The target is a lipid-binding hydrolase from Mucilaginibacter.

Target sequence: MKNLKMTALLAFSILIITSCTKESPVCCALPYSPYISADKNGDNWHAVAAGLSISNDSLAIRGAQTEEQLIMRIKFNGTGHYDLQNKATFFTTVGQDVVTSEYGTDATAVNSLDITEYNAADNIIVGTYNLSLKKDSHYPNEAYPVSMKFVNGKFSVKLPK

Starting minibinder: MLKIVFGVSREEFLAELRRRHPEATEVGHAGPPNDPDSFVLVRPPDESAIESYREIAKKYSNQ

The two are predicted to dock like this:
């Protein structure tokens, strides 16, 4: 019984792996889950990721936490480099809806995104980003930092239909 | 002041918002009206208007 259980568990594991590689390689990988992450002001940061259309056929790549929102806007044109000057916003909220601080791009620093992979069949993009944002002067509350930097940014989202 | 409104039928929400608050402005939006991750950014004129904006948003919620 003990050896049969161990053999069955091992065989089951092997069969799952080999079944995933037979006809559907995607079934051997983890299910697709969008993600967005970075080192934000020195701390690990990640959020619920989404790709959203906007009114001029542009794409919003959004990262959402309970009281934090990051929005990066690009005109999607496949893999490559995208300038995010005036195209990235980070804001904090209270009650998940009233903005308590807002950050825009610092024109003196690099704000950019790269799409490193585009899976056209599944409408999935994968990329990296780096942001140096500064707090809008209309939000003087010193509880919120004057700068917001996203380093080693990574994301994957589905393109909106 | 800036307010985020998630998951609404954007055109209906903005039409009612402007009817009750003629000065209301949309600052931006993303996503289609049926997407729960969609949002509209609006600018209430002061804190006293926030609850009215919330009530309207609830009425036109897609969720």

Every structure and outcome here is computed, and nothing has been measured in a lab.

Problem: The first trial mutates the binder with L2V, F6Y and D35S. If we only keep gains in predicted binding, does it qualify?

Solution: It doesn't; predicted binding goes down. Leu2 originally packs against the target's Val99 and shares a backbone hydrogen bond with it, Phe6 rests on the target's Gln69, and Asp35 grazes its Leu52. The variant has no reliable modelled position on the target, so the loss can't be traced to one mutation.

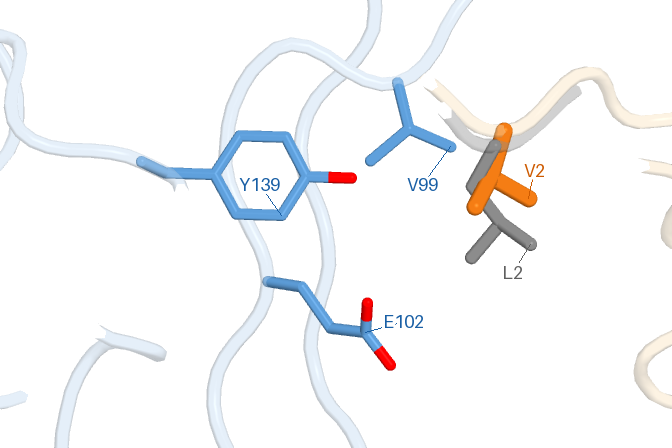
L2V near the target's Val99, Glu102 and Tyr139, with the old side chain gray, the new one orange and target residues blue. Only one of the repeated predictions is pictured each time, with dashes for its possible hydrogen bonds; the description keeps to bonds found in a majority of the models.

Problem: Is predicted binding lost with H29F and I50Q?

Solution: Yes, it declines, and the binder's placement becomes uncertain. His29, on the second strand, only brushes the target's Ile54, while Ile50, on the second helix, packs against its Val98. Polar glutamine may be a poor partner for that valine, though H29F could also contribute.

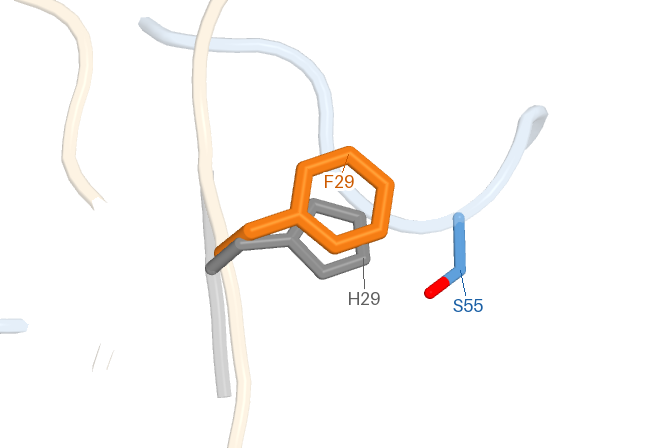
H29F near the target's Ser55.

Problem: Do D37Y and R54H leave predicted affinity intact?

Solution: No, it drops. Asp37, in a binder loop, packs on the target's Ala50 and holds its Arg62 through a salt bridge and a backbone hydrogen bond. The binder's Arg54 forms another salt bridge, with the target's Asp97. No dependable complex emerges, perhaps because tyrosine and mostly neutral histidine give up both charge pairs.

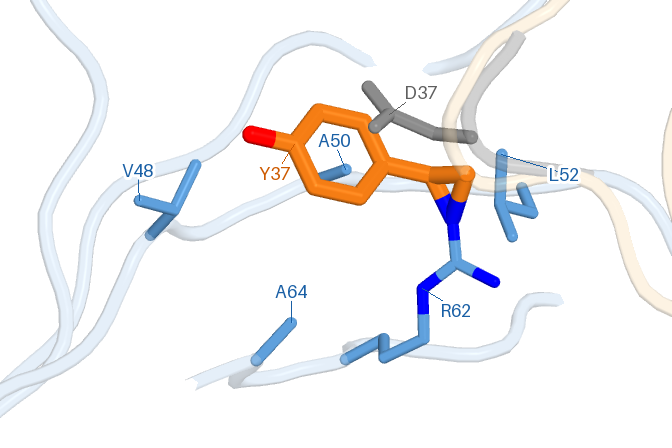
D37Y among the target's Ala50, Leu52 and Arg62.

Problem: Do P32E and L41S qualify as a predicted improvement?

Solution: They do; predicted binding goes up sharply, and both carry forward into the running best. Pro32 hardly reaches the target's Ser53, but Glu32 hydrogen-bonds to it. Leu41 skims the target's Phe91, whereas Ser41 makes no lasting contact.

The binder also shifts, its first strand apparently sliding by one residue. Met1 leaves the target's Val98, and Lys3 takes over from Leu2 in packing and backbone pairing with the target's Val99, adding a salt bridge to its Glu102. The new hydrogen bond and the realigned strand may both help, but neither mutation can be credited alone.

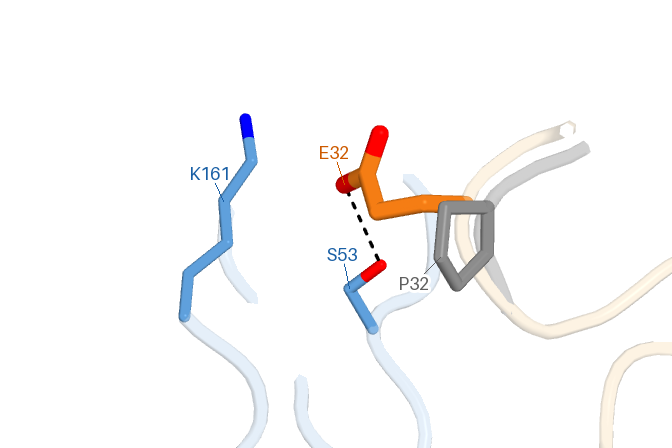
P32E with the target's Ser53 and Lys161.

Problem: Do V5H, D37M and F39L cost any predicted binding?

Solution: Yes, a great deal. His5 keeps Val5's packing on the target's Phe91 and backbone bond to its Asp97, and also reaches its Val99. Met37 stays on the target's Ala50 but loses the hydrogen bond to its Arg62. Phe39, on the third strand, packs against the target's Leu52, Arg62 and Ile71, while Leu39 makes only glancing contacts. The weakened hold around Arg62 is a likely cause.

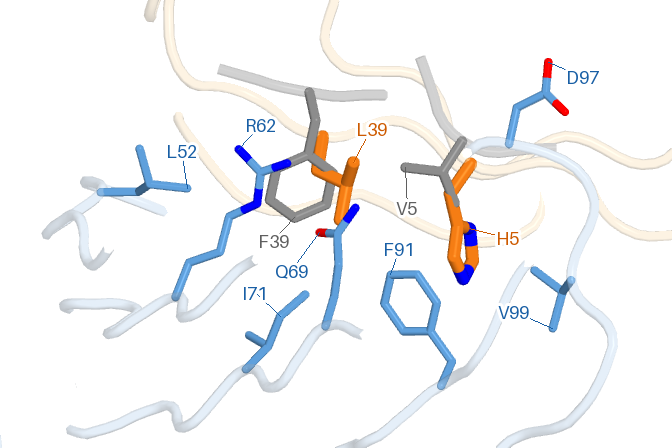
V5H and F39L with the target's Leu52, Arg62, Ile71, Phe91 and Val99.

Problem: Does predicted affinity hold up under L2P and K58R?

Solution: No, it falls. Pro2 packs on the target's Val98, which Leu2 only grazes, but the binder's Ile50 loses its own contact with that valine. Position 58 has no stable target contact as lysine or arginine. Trading away the helix's contact may be the cost, and proline often suits a strand poorly.

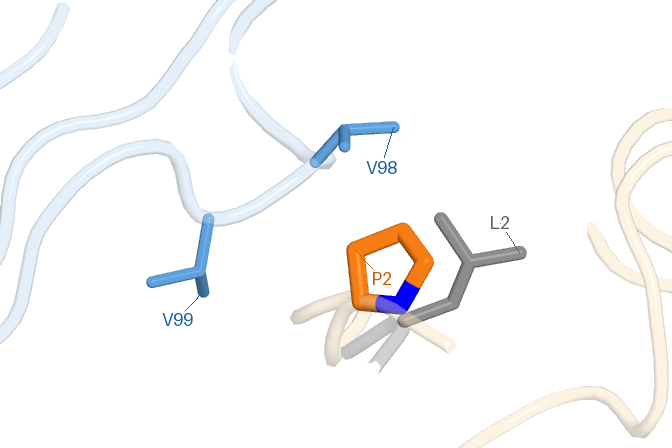
L2P beside the target's Val98 and Val99.

Problem: Does L2P with A30F earn a place by improving predicted binding?

Solution: It doesn't; predicted binding goes down steeply. Pro2 again settles on the target's Val98. Ala30, on the second strand, sits against the target's Leu52, but Phe30 reaches its Ile71 instead. Gly31 and Glu32 lose their hydrogen bonds to the target's Ser53, and Phe39 trades the target's Leu52 for its Phe91. A few other contacts form, but the bulky ring seems to pry the neighboring loop away.

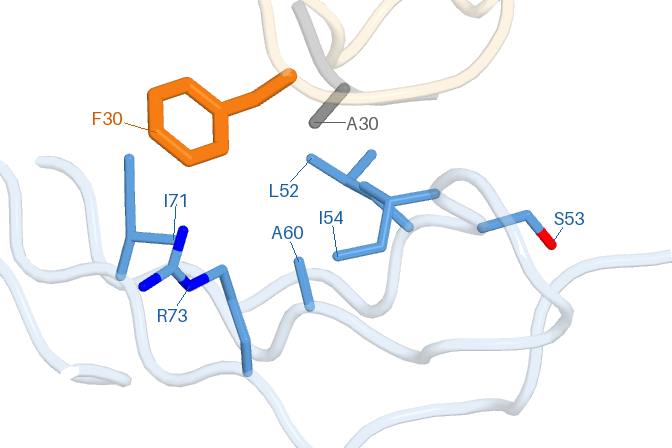
A30F among the target's Leu52, Ser53, Ile54 and Ile71.

Problem: Is predicted binding lost with K3H and S38P?

Solution: Yes, it declines sharply, with no trustworthy arrangement of the two proteins. Lys3 pairs with the target's Val99 and forms a salt bridge to its Glu102, which the shorter histidine would struggle to keep. Ser38 has only a light touch on the target's Leu52, but proline there could distort the loop between Asp37 and Phe39.

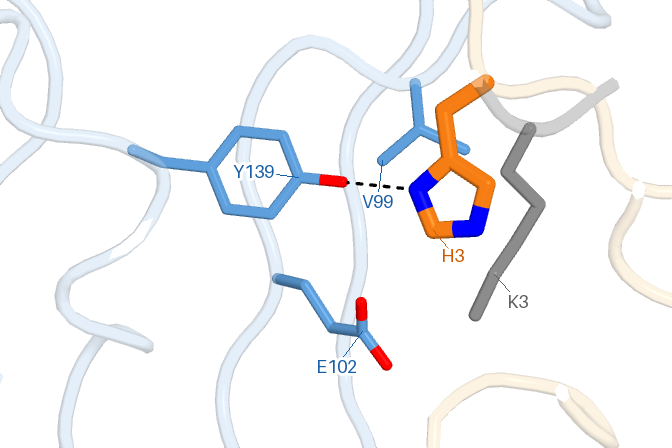
K3H near the target's Val99, Glu102 and Tyr139.

Problem: Do V5Y, A30W and R54Y leave predicted affinity intact?

Solution: No, it drops a long way, and the binder finds no clear position. Large aromatics replace Val5 against the target's Phe91, Ala30 against its Leu52, and Arg54 opposite its Asp97. Crowding and a lost salt bridge are both plausible explanations.

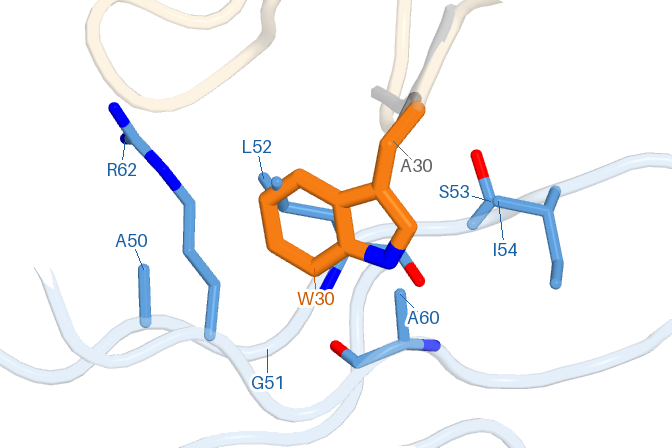
A30W laid onto the earlier design's pose, near the target's Leu52, Ser53 and Arg62.

Problem: Do D37R and F39L qualify as a predicted gain?

Solution: They don't; predicted binding goes down heavily. Arg37 packs on the target's Ala50 and Leu52, but loses the hydrogen bond to its Arg62 and brings a like charge nearby. Of Phe39's three partners, Leu39 keeps only Arg62. The binder's Ala30 also leaves the target's Leu52, and extra packing of Glu32 on the target's Ser53 apparently can't compensate.

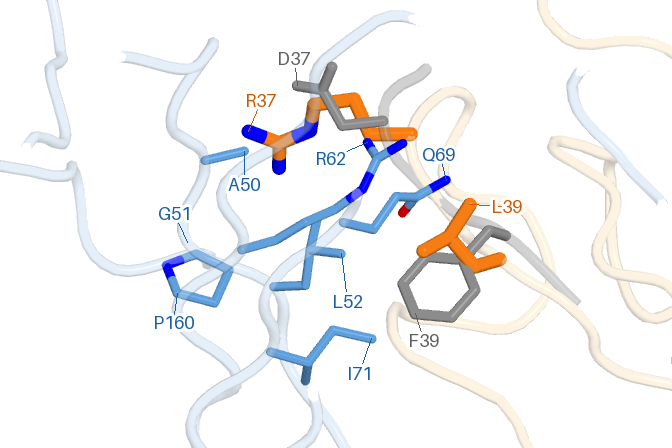
D37R and F39L with the target's Ala50, Leu52, Arg62 and Ile71.

Problem: Does predicted binding suffer with I4Y and F39W?

Solution: Yes, severely, and the modelled complex is unreliable. Ile4 lies against the target's Asp97 and Val98, and Phe39 against its Leu52, Arg62 and Ile71. Both replacements are bulkier and may overfill their sites, though either could be responsible.

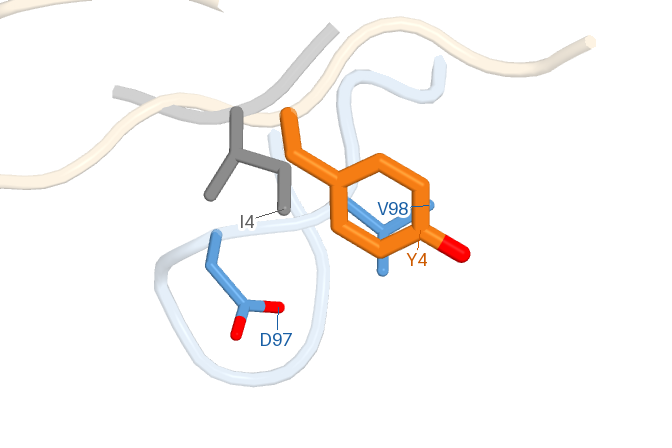
I4Y beside the target's Asp97 and Val98.

Problem: Is predicted affinity preserved with A30Y and R54N?

Solution: No, it falls far, leaving the binding position unresolved. Tyrosine adds bulk where Ala30 meets the target's Leu52, and asparagine can't make Arg54's salt bridge with the target's Asp97. Every aromatic tried at position 30 accompanies a large loss, which suggests limited room, although none is tested alone.

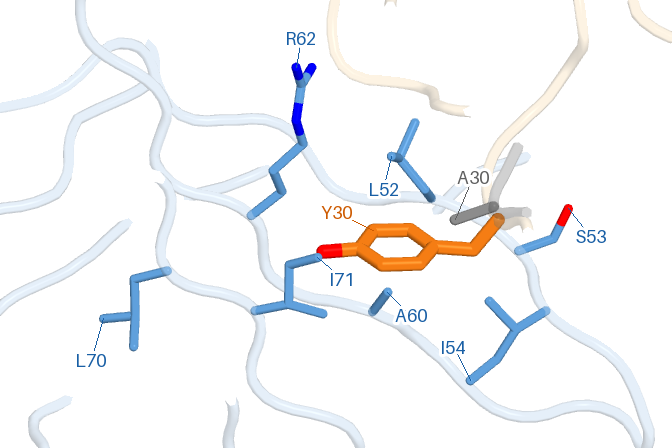
A30Y laid onto the earlier design's pose, near the target's Leu52, Ser53 and Ile71.

Problem: If only predicted gains count, do G31N, D37N and F39L make the cut?

Solution: They don't; predicted binding goes down greatly. Asn31 keeps Gly31's backbone bond to the target's Ser53, and the binder's Met1 picks up the target's His138. But Asn37, despite resembling aspartate, lets go of the target's Ala50 and Arg62, hinting that the negative charge matters. Leu39 again packs only on Arg62. Since F39L always comes with a mutation at 37, their costs can't be separated.

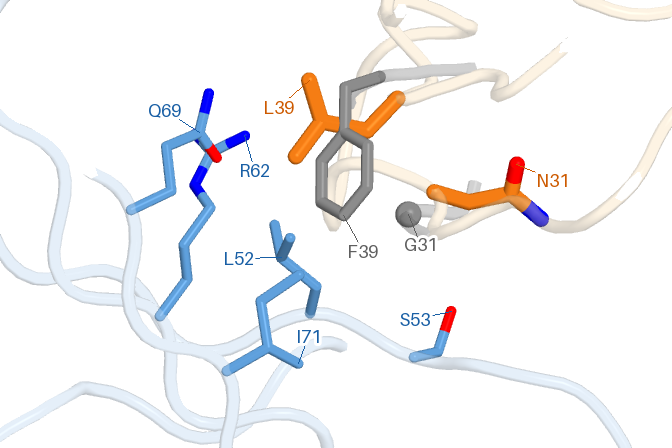
F39L and G31N with the target's Leu52, Ser53, Arg62 and Ile71.

Problem: Is predicted binding lost with D37W and S38W?

Solution: Yes, it declines steeply, and no convincing complex forms in the model. Asp37 contacts the target's Ala50 and Arg62, while Ser38 just skims its Leu52. Adjacent tryptophans remove the loop's charge at 37 and may be too large for this surface.

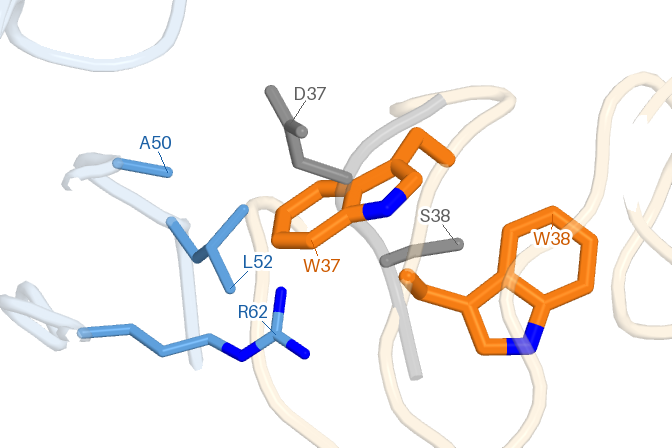
D37W and S38W laid onto the earlier design's pose, near the target's Ala50, Leu52 and Arg62.

Problem: Do S9N, P44V and I50L leave predicted affinity intact?

Solution: It actually increases, and all three join the running best. Leu50 packs on the target's Val98 as Ile50 does, keeping a hydrophobic partner there. Positions 9 and 44 make no lasting target contact before or after, so the contacts don't explain the gain. Valine may suit the third strand better than proline, but that is a guess.

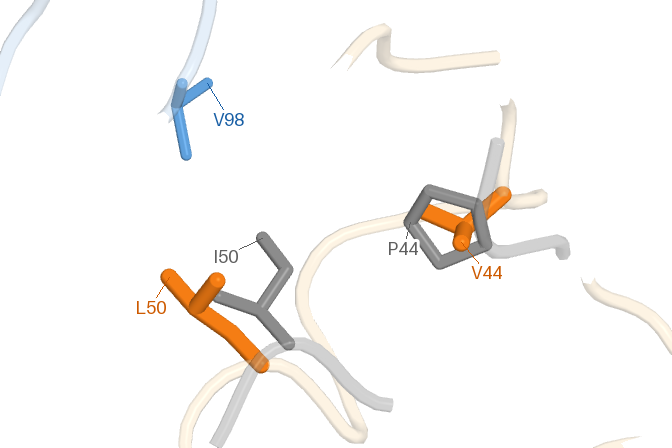
I50L and P44V, with the target's Val98.

Problem: Do E32T and D35L qualify by raising predicted binding?

Solution: They don't; it goes down sharply, and the binder's placement is doubtful. Threonine may be too short to keep Glu32's hydrogen bond to the target's Ser53. Asp35 only brushes the target's Gly51 and Leu52, but a hydrophobic leucine could change the loop's shape.

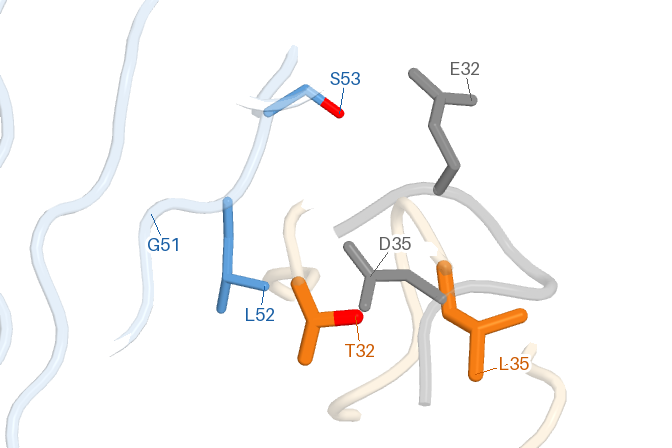
D35L and E32T laid onto the earlier design's pose, near the target's Gly51, Leu52 and Ser53.

Problem: Is predicted binding lost when D37Y and R54H are made in the current running best?

Solution: Yes, and this time the decline is large, again without a dependable complex. Asp37 holds the target's Ala50 and Arg62, and Arg54 pairs with its Asp97. The mutations adopted since the earlier attempt don't appear to make those interactions dispensable.

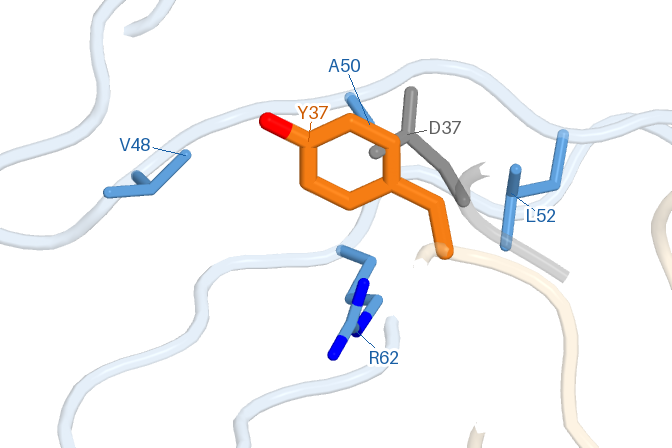
D37Y near the target's Val48, Ala50, Leu52 and Arg62.

Problem: Do V5M and G31Q leave predicted affinity intact?

Solution: No, it drops greatly. Met5 preserves Val5's contacts with the target's Phe91 and Asp97 and adds its Val99. Gln31, however, loses Gly31's backbone bond to the target's Ser53. The binder's Glu32 also leaves Ser53, and its Ala30 and Asp37 come off the target's Leu52 and Ala50. This points to a disturbed loop, although Asn31 keeps the backbone bond in an earlier trial, so glycine isn't strictly required for it.

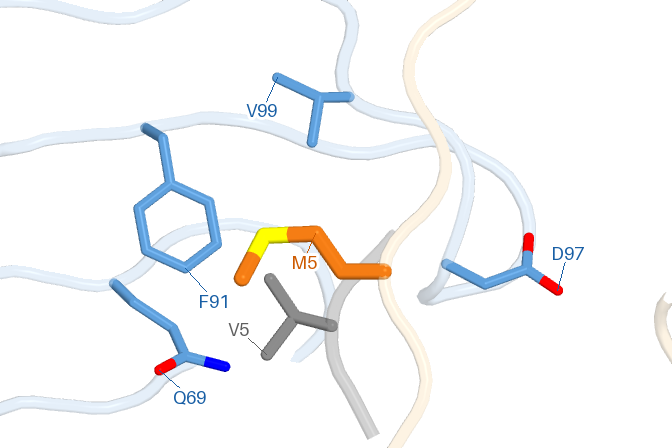
V5M among the target's Gln69, Phe91, Asp97 and Val99.

The best design overall carries S9N, P32E, L41S, P44V and I50L. It has a confidently modelled interface and is predicted to bind far better than the start.

Final sequence: MLKIVFGVNREEFLAELRRRHPEATEVGHAGEPNDPDSFVSVRVPDESALESYREIAKKYSNQ

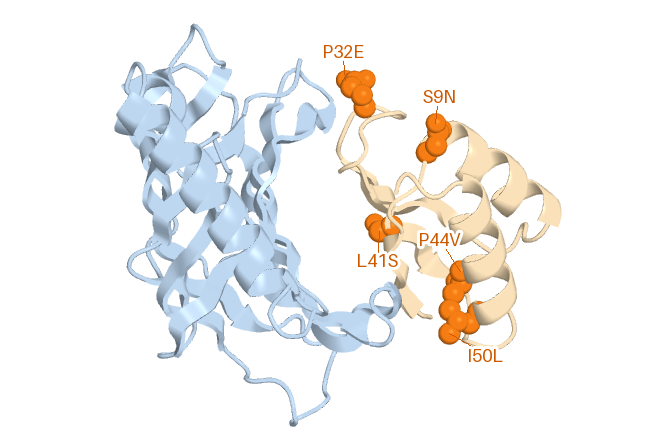
The final complex, with the target pale blue, the binder pale orange and side chains that differ from the start as orange spheres.

The predictions favor a binder that holds two parts of this target. At the strand spanning the target's Asp97 to Val99, they favor backbone pairing through binder positions 3 and 5, with Ile4 and Phe6 packed against Asp97 and a compact Val5 on the target's Phe91. Long, positive side chains at binder positions 3 and 54 meet the target's Glu102 and Asp97, and an aliphatic residue at 50 covers its Val98.

Around the target's Leu52, they favor small residues at binder positions 30 and 31, with Glu32 adding a second hydrogen bond to the target's Ser53. Aspartate at 37 suits the target's Ala50 and Arg62, and phenylalanine at 39 spans its Leu52, Arg62 and Ile71.

They disfavor aromatics at 30, either leucine or tryptophan at 39, proline at 2, and removing the charge at 3, 37 or 54. Because every trial combines mutations, these preferences are inferences, best supported where the same pattern recurs.